# Side-chain swaps in a minibinder against a Nocardiopsis HEPN domain protein

A helical surface that mixes exposed tryptophans with charged residues poses a chemical problem: a binder must cover the rings without stranding the neighbouring charges away from water. The SAV-6107-like HEPN domain-containing protein from Nocardiopsis presented such a surface to a 94-residue minibinder. All structures and binding effects described here came from computation, and none from measurement.

Target sequence: MTAHHARPERPGRHAQLADMEDQLAGTLRTLVRAFAAHGIHLGAPEARSDVDVFRWQALVWRAADKVAEAHTADGRWWVTVVLQAAAREWVSAATQYTAYSRSGAPWCVRDFAAHAGQVGVMLGRWEARVGPTPEYVV

Starting binder: MKEIDKEIEELLNDDSLDDDEFLKKFHEIRQKAREKLKKSGDENAKPPIFYNYDNKQVIIYDFGGSDDEEEESVKIKTYTKGEKVKVKLFKKKK

The two are predicted to dock like this:
């Protein structure tokens, strides 16, 4: 009887949303720092609610456009294009967070995780490309 | 990827879908694209495929320049509802 009462292994939609918000906030902080390294300043990142995430989606998407634009002429597009891709992965993850908030559908969580993981992959490529070359390290 | 391109265009032009239906169909298309790339033999080259909800855009990054080639490249395809696909190509010599 009491076994049907408690389902602590399923903390519910709210707890899952909080976990997704934590992941978005952590990767957003890294993105904001990476954009600042390229002269694009987005302010202090917050992803504490769906309103914050929705606002930051627009900011991050515009920053992705600006970072490629800012470096086309100086030939640093190769460095910035992966940062642009990382930012767009973050926006895609944020979209799935919002869809999960609305629907509770488990596939949204899986798709969120795929996009959130790719933010890390693209940031890793950015770090490798922004890092010093042998002649630049000197 | 021609089949994927057509599915994306059809999805973006389907005015009958609500946001959840759109995202579910987009998820299915993305999974198809991933599977096709696995069959090409490069499991680590998963093309970033994005959807911008506010702008009704799908963007695909195709990182190119095989291991044998002297150039690295990225092709960026942008699909916007009601517009022709826009393609940007960038190349860098190794």
């Amino acid at each position: 009887m009491t076994a049907h009462h408690a389902r602590p292994e399923r903390p519910g939609r709210h707890a899952q949303l909080a976990d997704m918000e934590d992941q978005l906030a952590g990767t957003l902080r890294t993105l904001v720092r990476a954009f600042a390294a390229h002269g694009i300043h987005l302010g202090a990142p917050e992803a504490r609610s769906d309103v914050d995430v929705f606002r930051w989606q627009a900011l991050v998407w515009r920053a992705a456009d600006k970072v490629a634009e800012a470096h086309t002429a100086d030939g640093r597009w190769w460095v910035t294009v992966v940062l642009q891709a990382a930012a767009r992965e973050w926006v895609s993850a944020a979209t799935q967070y919002t869809a999960y908030s609305r629907s509770g559908a488990p596939w949204c969580v899986r798709d969120f995780a795929a996009h959130a993981g790719q933010v890390g992959v693209m940031l890793g490529r950015w770090e490798a490309r922004v890092g010093p070359t042998p002649e630049y390290v000197v | 990827m021609k089949e994927i391109d057509k599915e994306i265009e059809e999805l973006l032009n389907d005015d009958s879908l609500d946001d959840d239906e759109f995202l579910k169909k987009f998820h299915e298309i993305r999974q198809k694209a991933r599977e096709k790339l696995k069959k090409s033999g490069d499991e680590n080259a998963k093309p970033p495929i994005f959807y911008n909800y506010d702008n009704k855009q799908v963007i695909i990054y195709d990182f190119g320049g095989s291991d044998d080639e002297e150039e690295e490249s990225v092709k960026i395809k942008t699909y916007t509802k009601g517009e022709k696909v826009k393609v940007k190509l960038f190349k860098k010599k190794k």

The binder's second helix lay against target R102, W107, D111 and H115, while its strands and loops covered target W61, W77 and the helix bearing V81 to E89. Each mutant was compared with the template, meaning the best design up to that point.

## Y61N/F63L

Binder Y61, on the second strand, rested on target V81, Q84, A85 and R88 and hydrogen-bonded to Q84 and R88. Binder F63, in the following loop, touched target V82 and M122. In a word, the prediction for Y61N/F63L was worse, and by a wide margin. No reliable pose emerged. Removing both rings probably cost packing surface, although their shares could not be separated here.

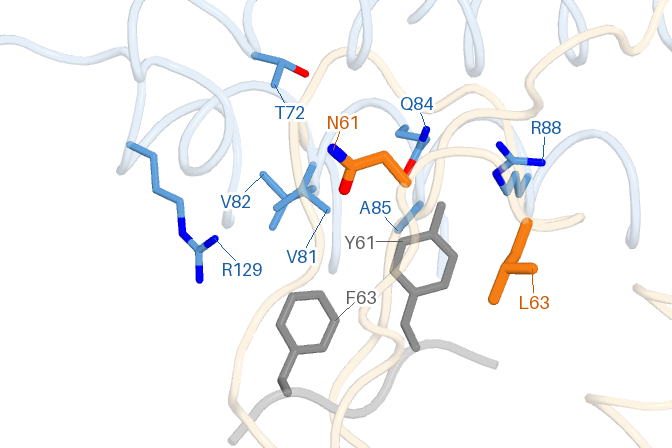
Y61N/F63L laid onto the template's pose near target V81, V82, Q84, A85 and R88, with old side chains gray, new ones orange and target residues blue. Only one of the repeated predictions is pictured each time, with dashes for its possible hydrogen bonds; only those that persist from model to model count as bonds in the text.

## K46Q

Binder K46, a loop residue, only grazed target Q118. With K46Q, the binder was predicted to grip more tightly, and this mutant became the template. Glutamine settled against target Q118, perhaps because a neutral amide is easier to shield from water than a lysine charge. The gain came despite the loss of binder R30's salt bridge to target D111 and binder F50's contact with target A85.

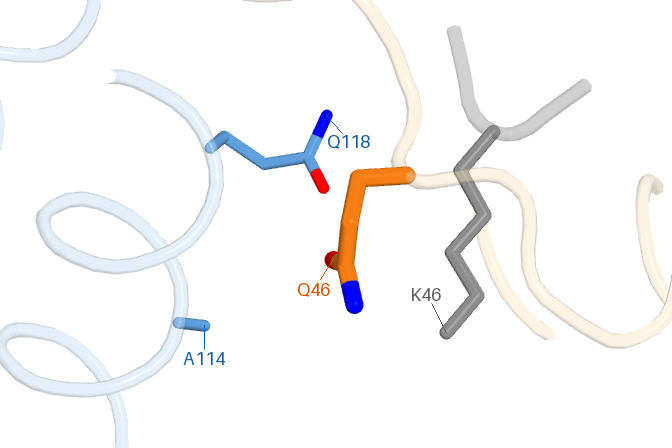
K46Q beside target A114 and Q118.

## I59L/E72M

Binder I59, on the second strand, leaned on target W61, and binder loop residue E72 lay against target W78. The prediction classed I59L/E72M as strongly affinity-reducing. The complex could not be modelled with confidence, leaving it open whether the reshaped strand residue or the lost loop charge mattered more.

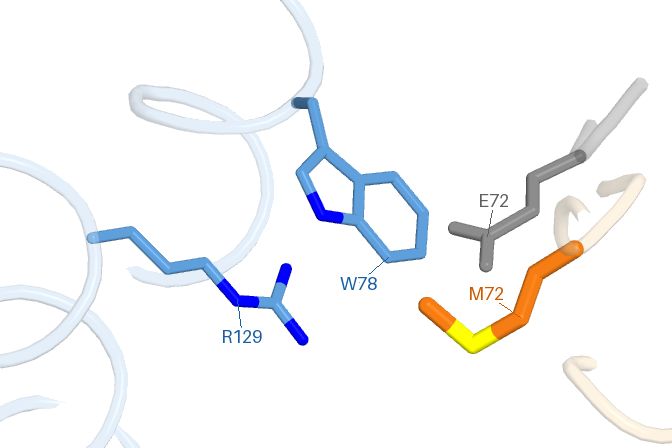
E72M laid onto the template's pose near target W78 and R129.

## Y61F

Binder Y61 covered target V81, Q84 and R88, with hydrogen bonds to the latter two. Y61F was expected to weaken binding greatly, and no dependable pose was found. Phenylalanine lacks only the hydroxyl, suggesting that this particular template relied on the tyrosine's polar contacts.

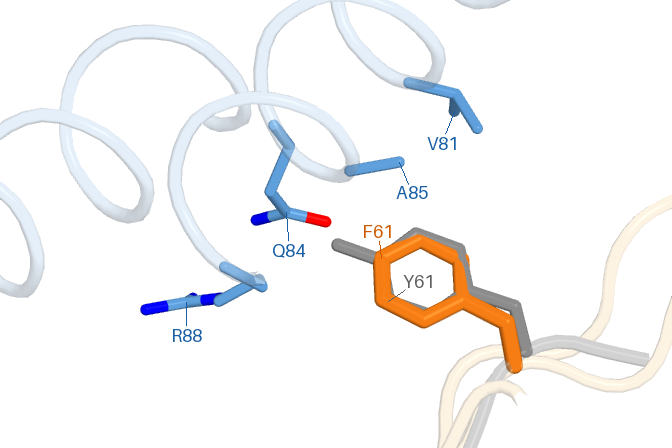
Y61F among target V81, Q84, A85 and R88.

## K24V

Binder K24, in the second helix, lay along target W107. The predicted verdict on K24V was worse. Valine still touched the tryptophan, but binder R30 lost contact with target H115. A short, β-branched residue suits helices poorly and may have disturbed this one.

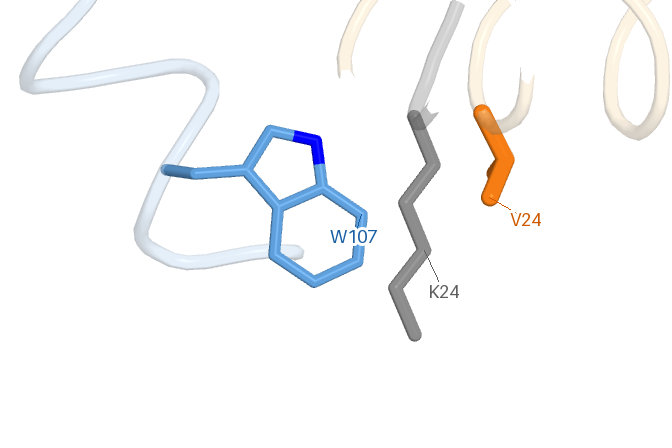
K24V against target W107.

## F50M/K92R

Binder F50, on the first strand, contacted target R88 and E89, while binder loop residue K92 met target W77 and W78. After F50M/K92R, the modelled grip was about as tight as before, and the template stayed. Both replacements kept their partners, plausibly because each preserved the old residue's general chemistry, though binder Q46 left target Q118.

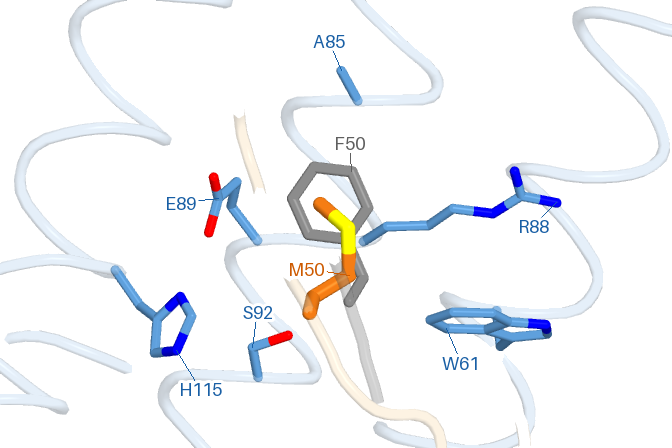
F50M near target W61, A85, R88 and E89.

## N52D/I76V

Binder N52, on the first strand, touched target W61, and binder I76, on the third, just brushed target Q84. N52D/I76V fell into the strongly affinity-reducing class in the prediction, with no convincing pose. A carboxylate beside the tryptophan may have been costly to bury, or the smaller valine may have loosened the sheet; neither swap was tested alone.

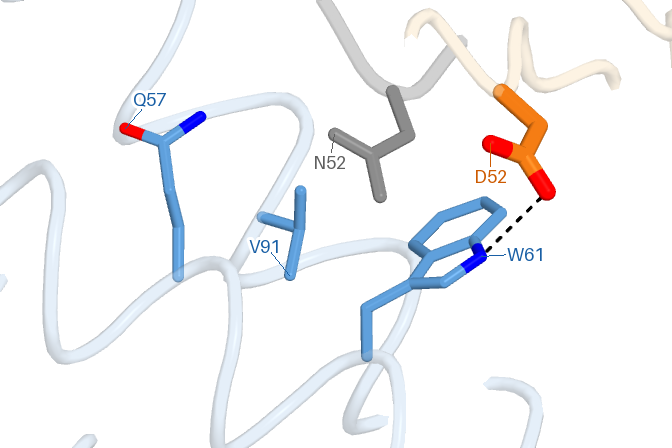
N52D near target Q57, W61 and V91.

## I49V

Binder I49, on the first strand, scarcely reached target H115. I49V was expected to weaken binding. Valine's contact was just as marginal, but binder L23 left target T95, and binder E72 traded target W78 for a salt bridge with target R129. The local contacts did not explain these distant changes.

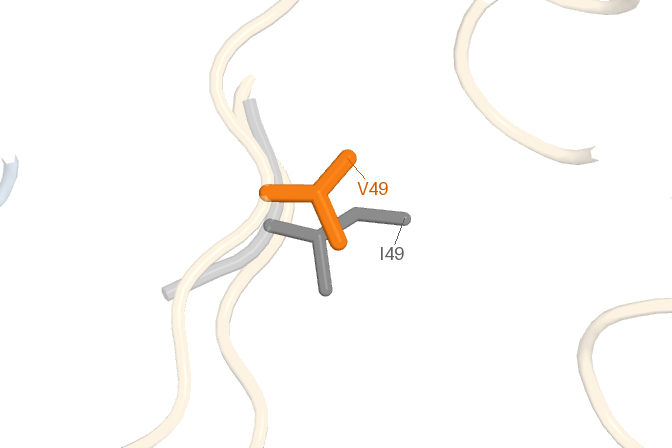
I49V, with no target residue close enough to be drawn.

## L23M/E72D

Binder L23, in the second helix, sat on target T95, and binder E72 on target W78. The prediction for L23M/E72D came out worse. Methionine found no stable partner, aspartate paired with target R129, and the pose shifted. Binder R30, R34 and Q46 made new contacts, but binder D20 lost its salt bridge to target R102, and binder H27 its packing on target W107 and D111. The new interactions apparently did not repay the helix's lost seating.

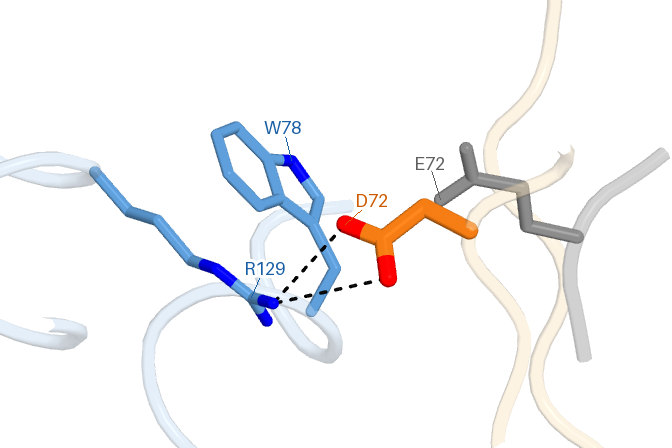
E72D near target W78 and R129.

## Q57F

Binder Q57, on the second strand, had no lasting contact with the target. With Q57F, the predicted grip was far looser, and no trustworthy pose remained. A rigid ring may have crowded nearby target W61, but no contacts were available to support that reading.

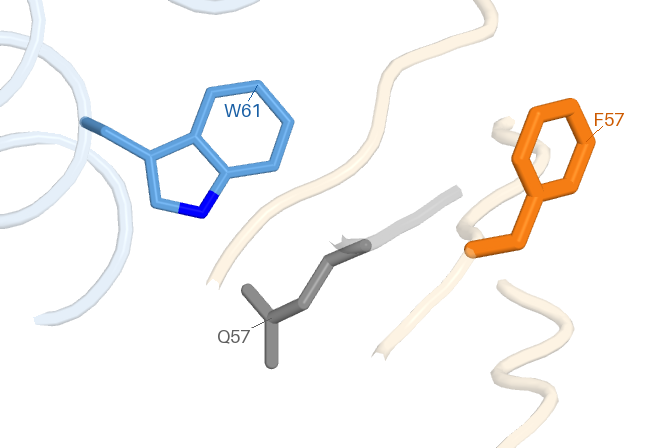
Q57F laid onto the template's pose beside target W61.

## F26K

Binder F26, in the second helix, likewise lacked a steady target partner. F26K was classed as affinity-enhancing in the prediction and became the template. Lysine reached target H115 only lightly, too little to explain the gain by itself. A flexible, charged chain may have suited the edge of the interface better than an unengaged ring.

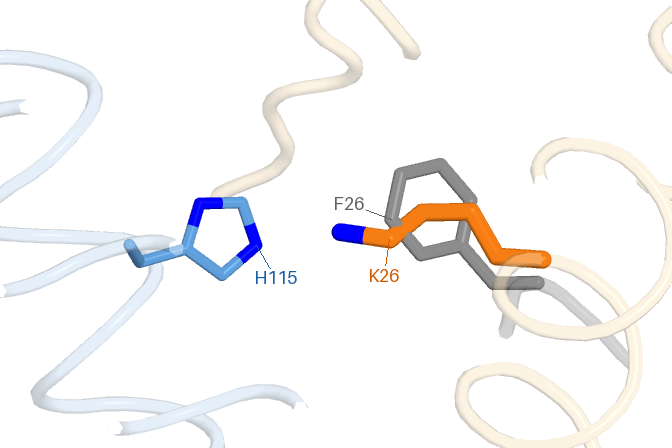
F26K near target H115.

## D19E/Y61F

Binder D19, in the second helix, made no consistent target contact. Binder Y61 lay across target V81, Q84, A85 and R88, retaining its hydrogen bonds. D19E/Y61F was expected to improve binding, and both swaps were carried forward. The longer glutamate formed a salt bridge with target R102, phenylalanine stayed on target V81, Q84 and A85 without hydrogen bonds, and binder Y51 gained target T95.

Y61F alone had fared very badly on the earlier template, so the hydroxyl's value evidently depended on context. The new salt bridge may have compensated, but K26 was also present now, and no single swap could be credited.

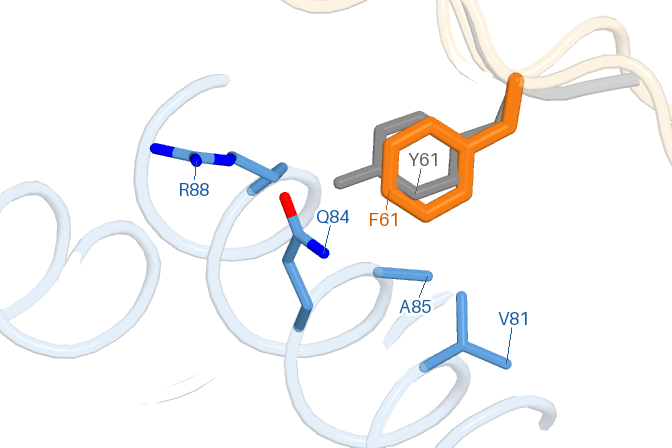
Y61F, made together with D19E, among target V81, Q84, A85 and R88.

## F63L

Binder loop residue F63 rested on target M122. For F63L, the predicted verdict was much worse. Leucine kept target M122 and added R125, and binder E72 paired with target R129. However, binder R30, Q46 and K92 lost target H115, Q118 and W77, respectively. The ring may have helped to seat the whole binder, which would also fit the result for Y61N/F63L.

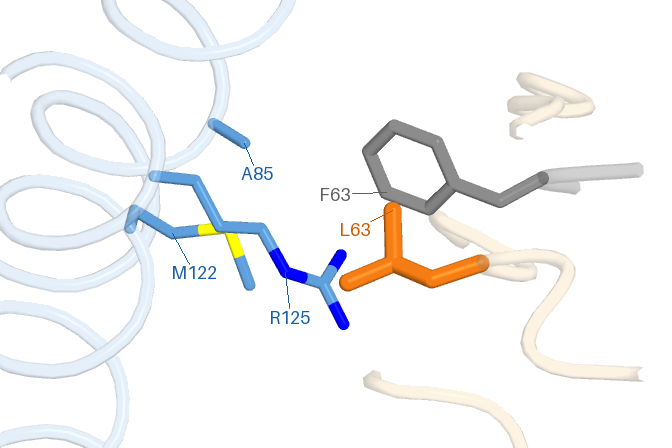
F63L near target A85, M122 and R125.

## F90H

Binder F90, on the fourth strand, contacted target T72 and W77. Once F90H was made, the binder was predicted to hold more loosely. Histidine formed a hydrogen bond to target W77 involving the backbone, and binder L89 gained target H71 and W77, while binder K92 lost target W78. A polar ring was probably a poorer cover for this patch than a hydrocarbon side chain.

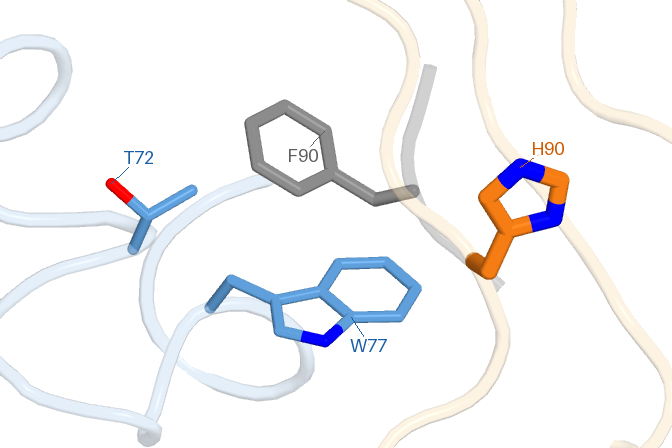
F90H beside target T72 and W77.

## I59L

Binder I59 fitted against target W61 and R88. The prediction placed I59L among the strongly affinity-reducing swaps. As with I59L/E72M, no credible pose was obtained. Leucine and isoleucine are isomers, so the likely issue was shape: isoleucine's β-branch favors a strand and may have fitted these neighbours more closely.

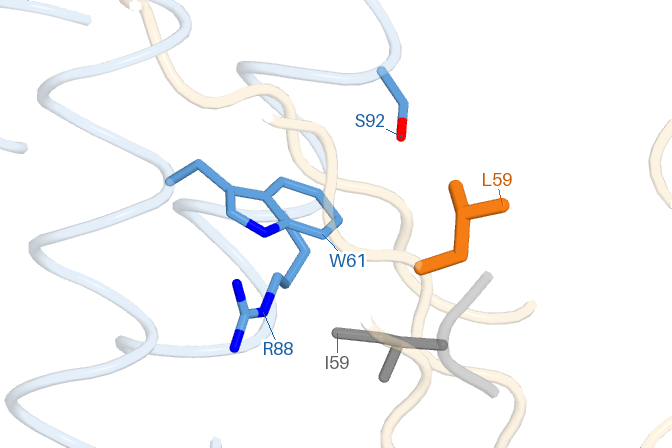
I59L laid onto the template's pose near target W61, R88 and S92.

## K24Q/F90V

Binder K24 lay on target W107, and binder F90 on target T72 and W77. K24Q/F90V was expected to improve binding and became the template. Glutamine kept target W107, and valine nestled against target H71 and W77. Binder E19 added packing on target R102, while binder E72 moved from target W78 to W77. Glutamine retained a long, helix-compatible chain, and valine offered a nonpolar strand residue. Either might explain the contrast with K24V and F90H, but their effects were not isolated.

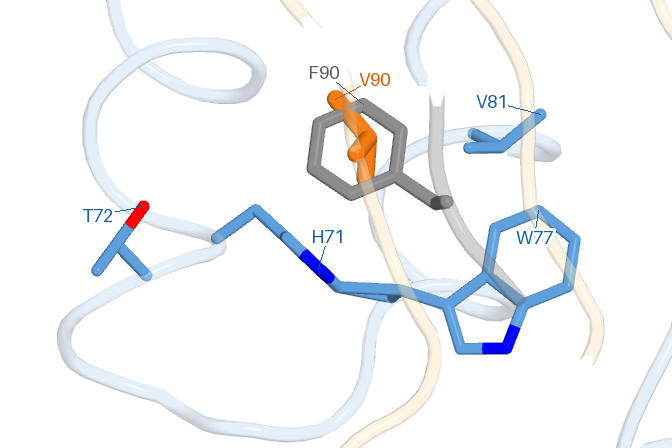
F90V among target H71, T72, W77 and V81.

## What the predictions favored

The best design carried D19E/K24Q/F26K/K46Q/Y61F/F90V. It had a confidently modelled interface and was predicted to bind far better than the starting binder.

Final binder: MKEIDKEIEELLNDDSLDEDEFLQKKHEIRQKAREKLKKSGDENAQPPIFYNYDNKQVIIFDFGGSDDEEEESVKIKTYTKGEKVKVKLVKKKK

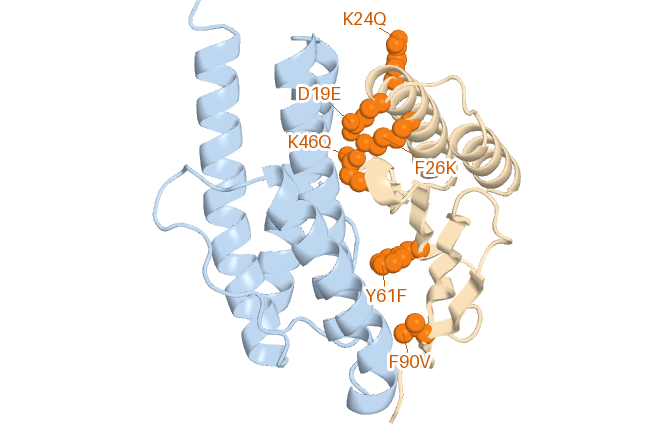
The whole final complex, with the target pale blue, the binder pale orange and the side chains that differ from the start as orange spheres.

Along the binder's helix, the predictions favored acidic residues at 19 and 20 facing target R102, L23 on target T95 and W107, and H27 on target W107 and D111. Position 24 did best with a long, unbranched chain against target W107. Lysine at 26, which ultimately hydrogen-bonded to target H115, and glutamine at loop position 46, beside target Q118, each helped as single swaps.

Across the binder's sheet and loops, they favored isoleucine at 59 against target W61 and R88, an aromatic ring at 61 over target V81, Q84 and A85, and phenylalanine at 63, which ended up against target Y136. A nonpolar residue at 90 suited target W77, and methionine at 50 was tolerated alongside K92R.

The predictions argued against leucine at binder positions 59 or 63, phenylalanine at 57, valine at 24 or 49, and histidine at 90. N52D and the replacements of L23 and E72 were suspect only as members of pairs. Removing the hydroxyl at binder position 61 was favorable only in a design that also carried E19 and K26.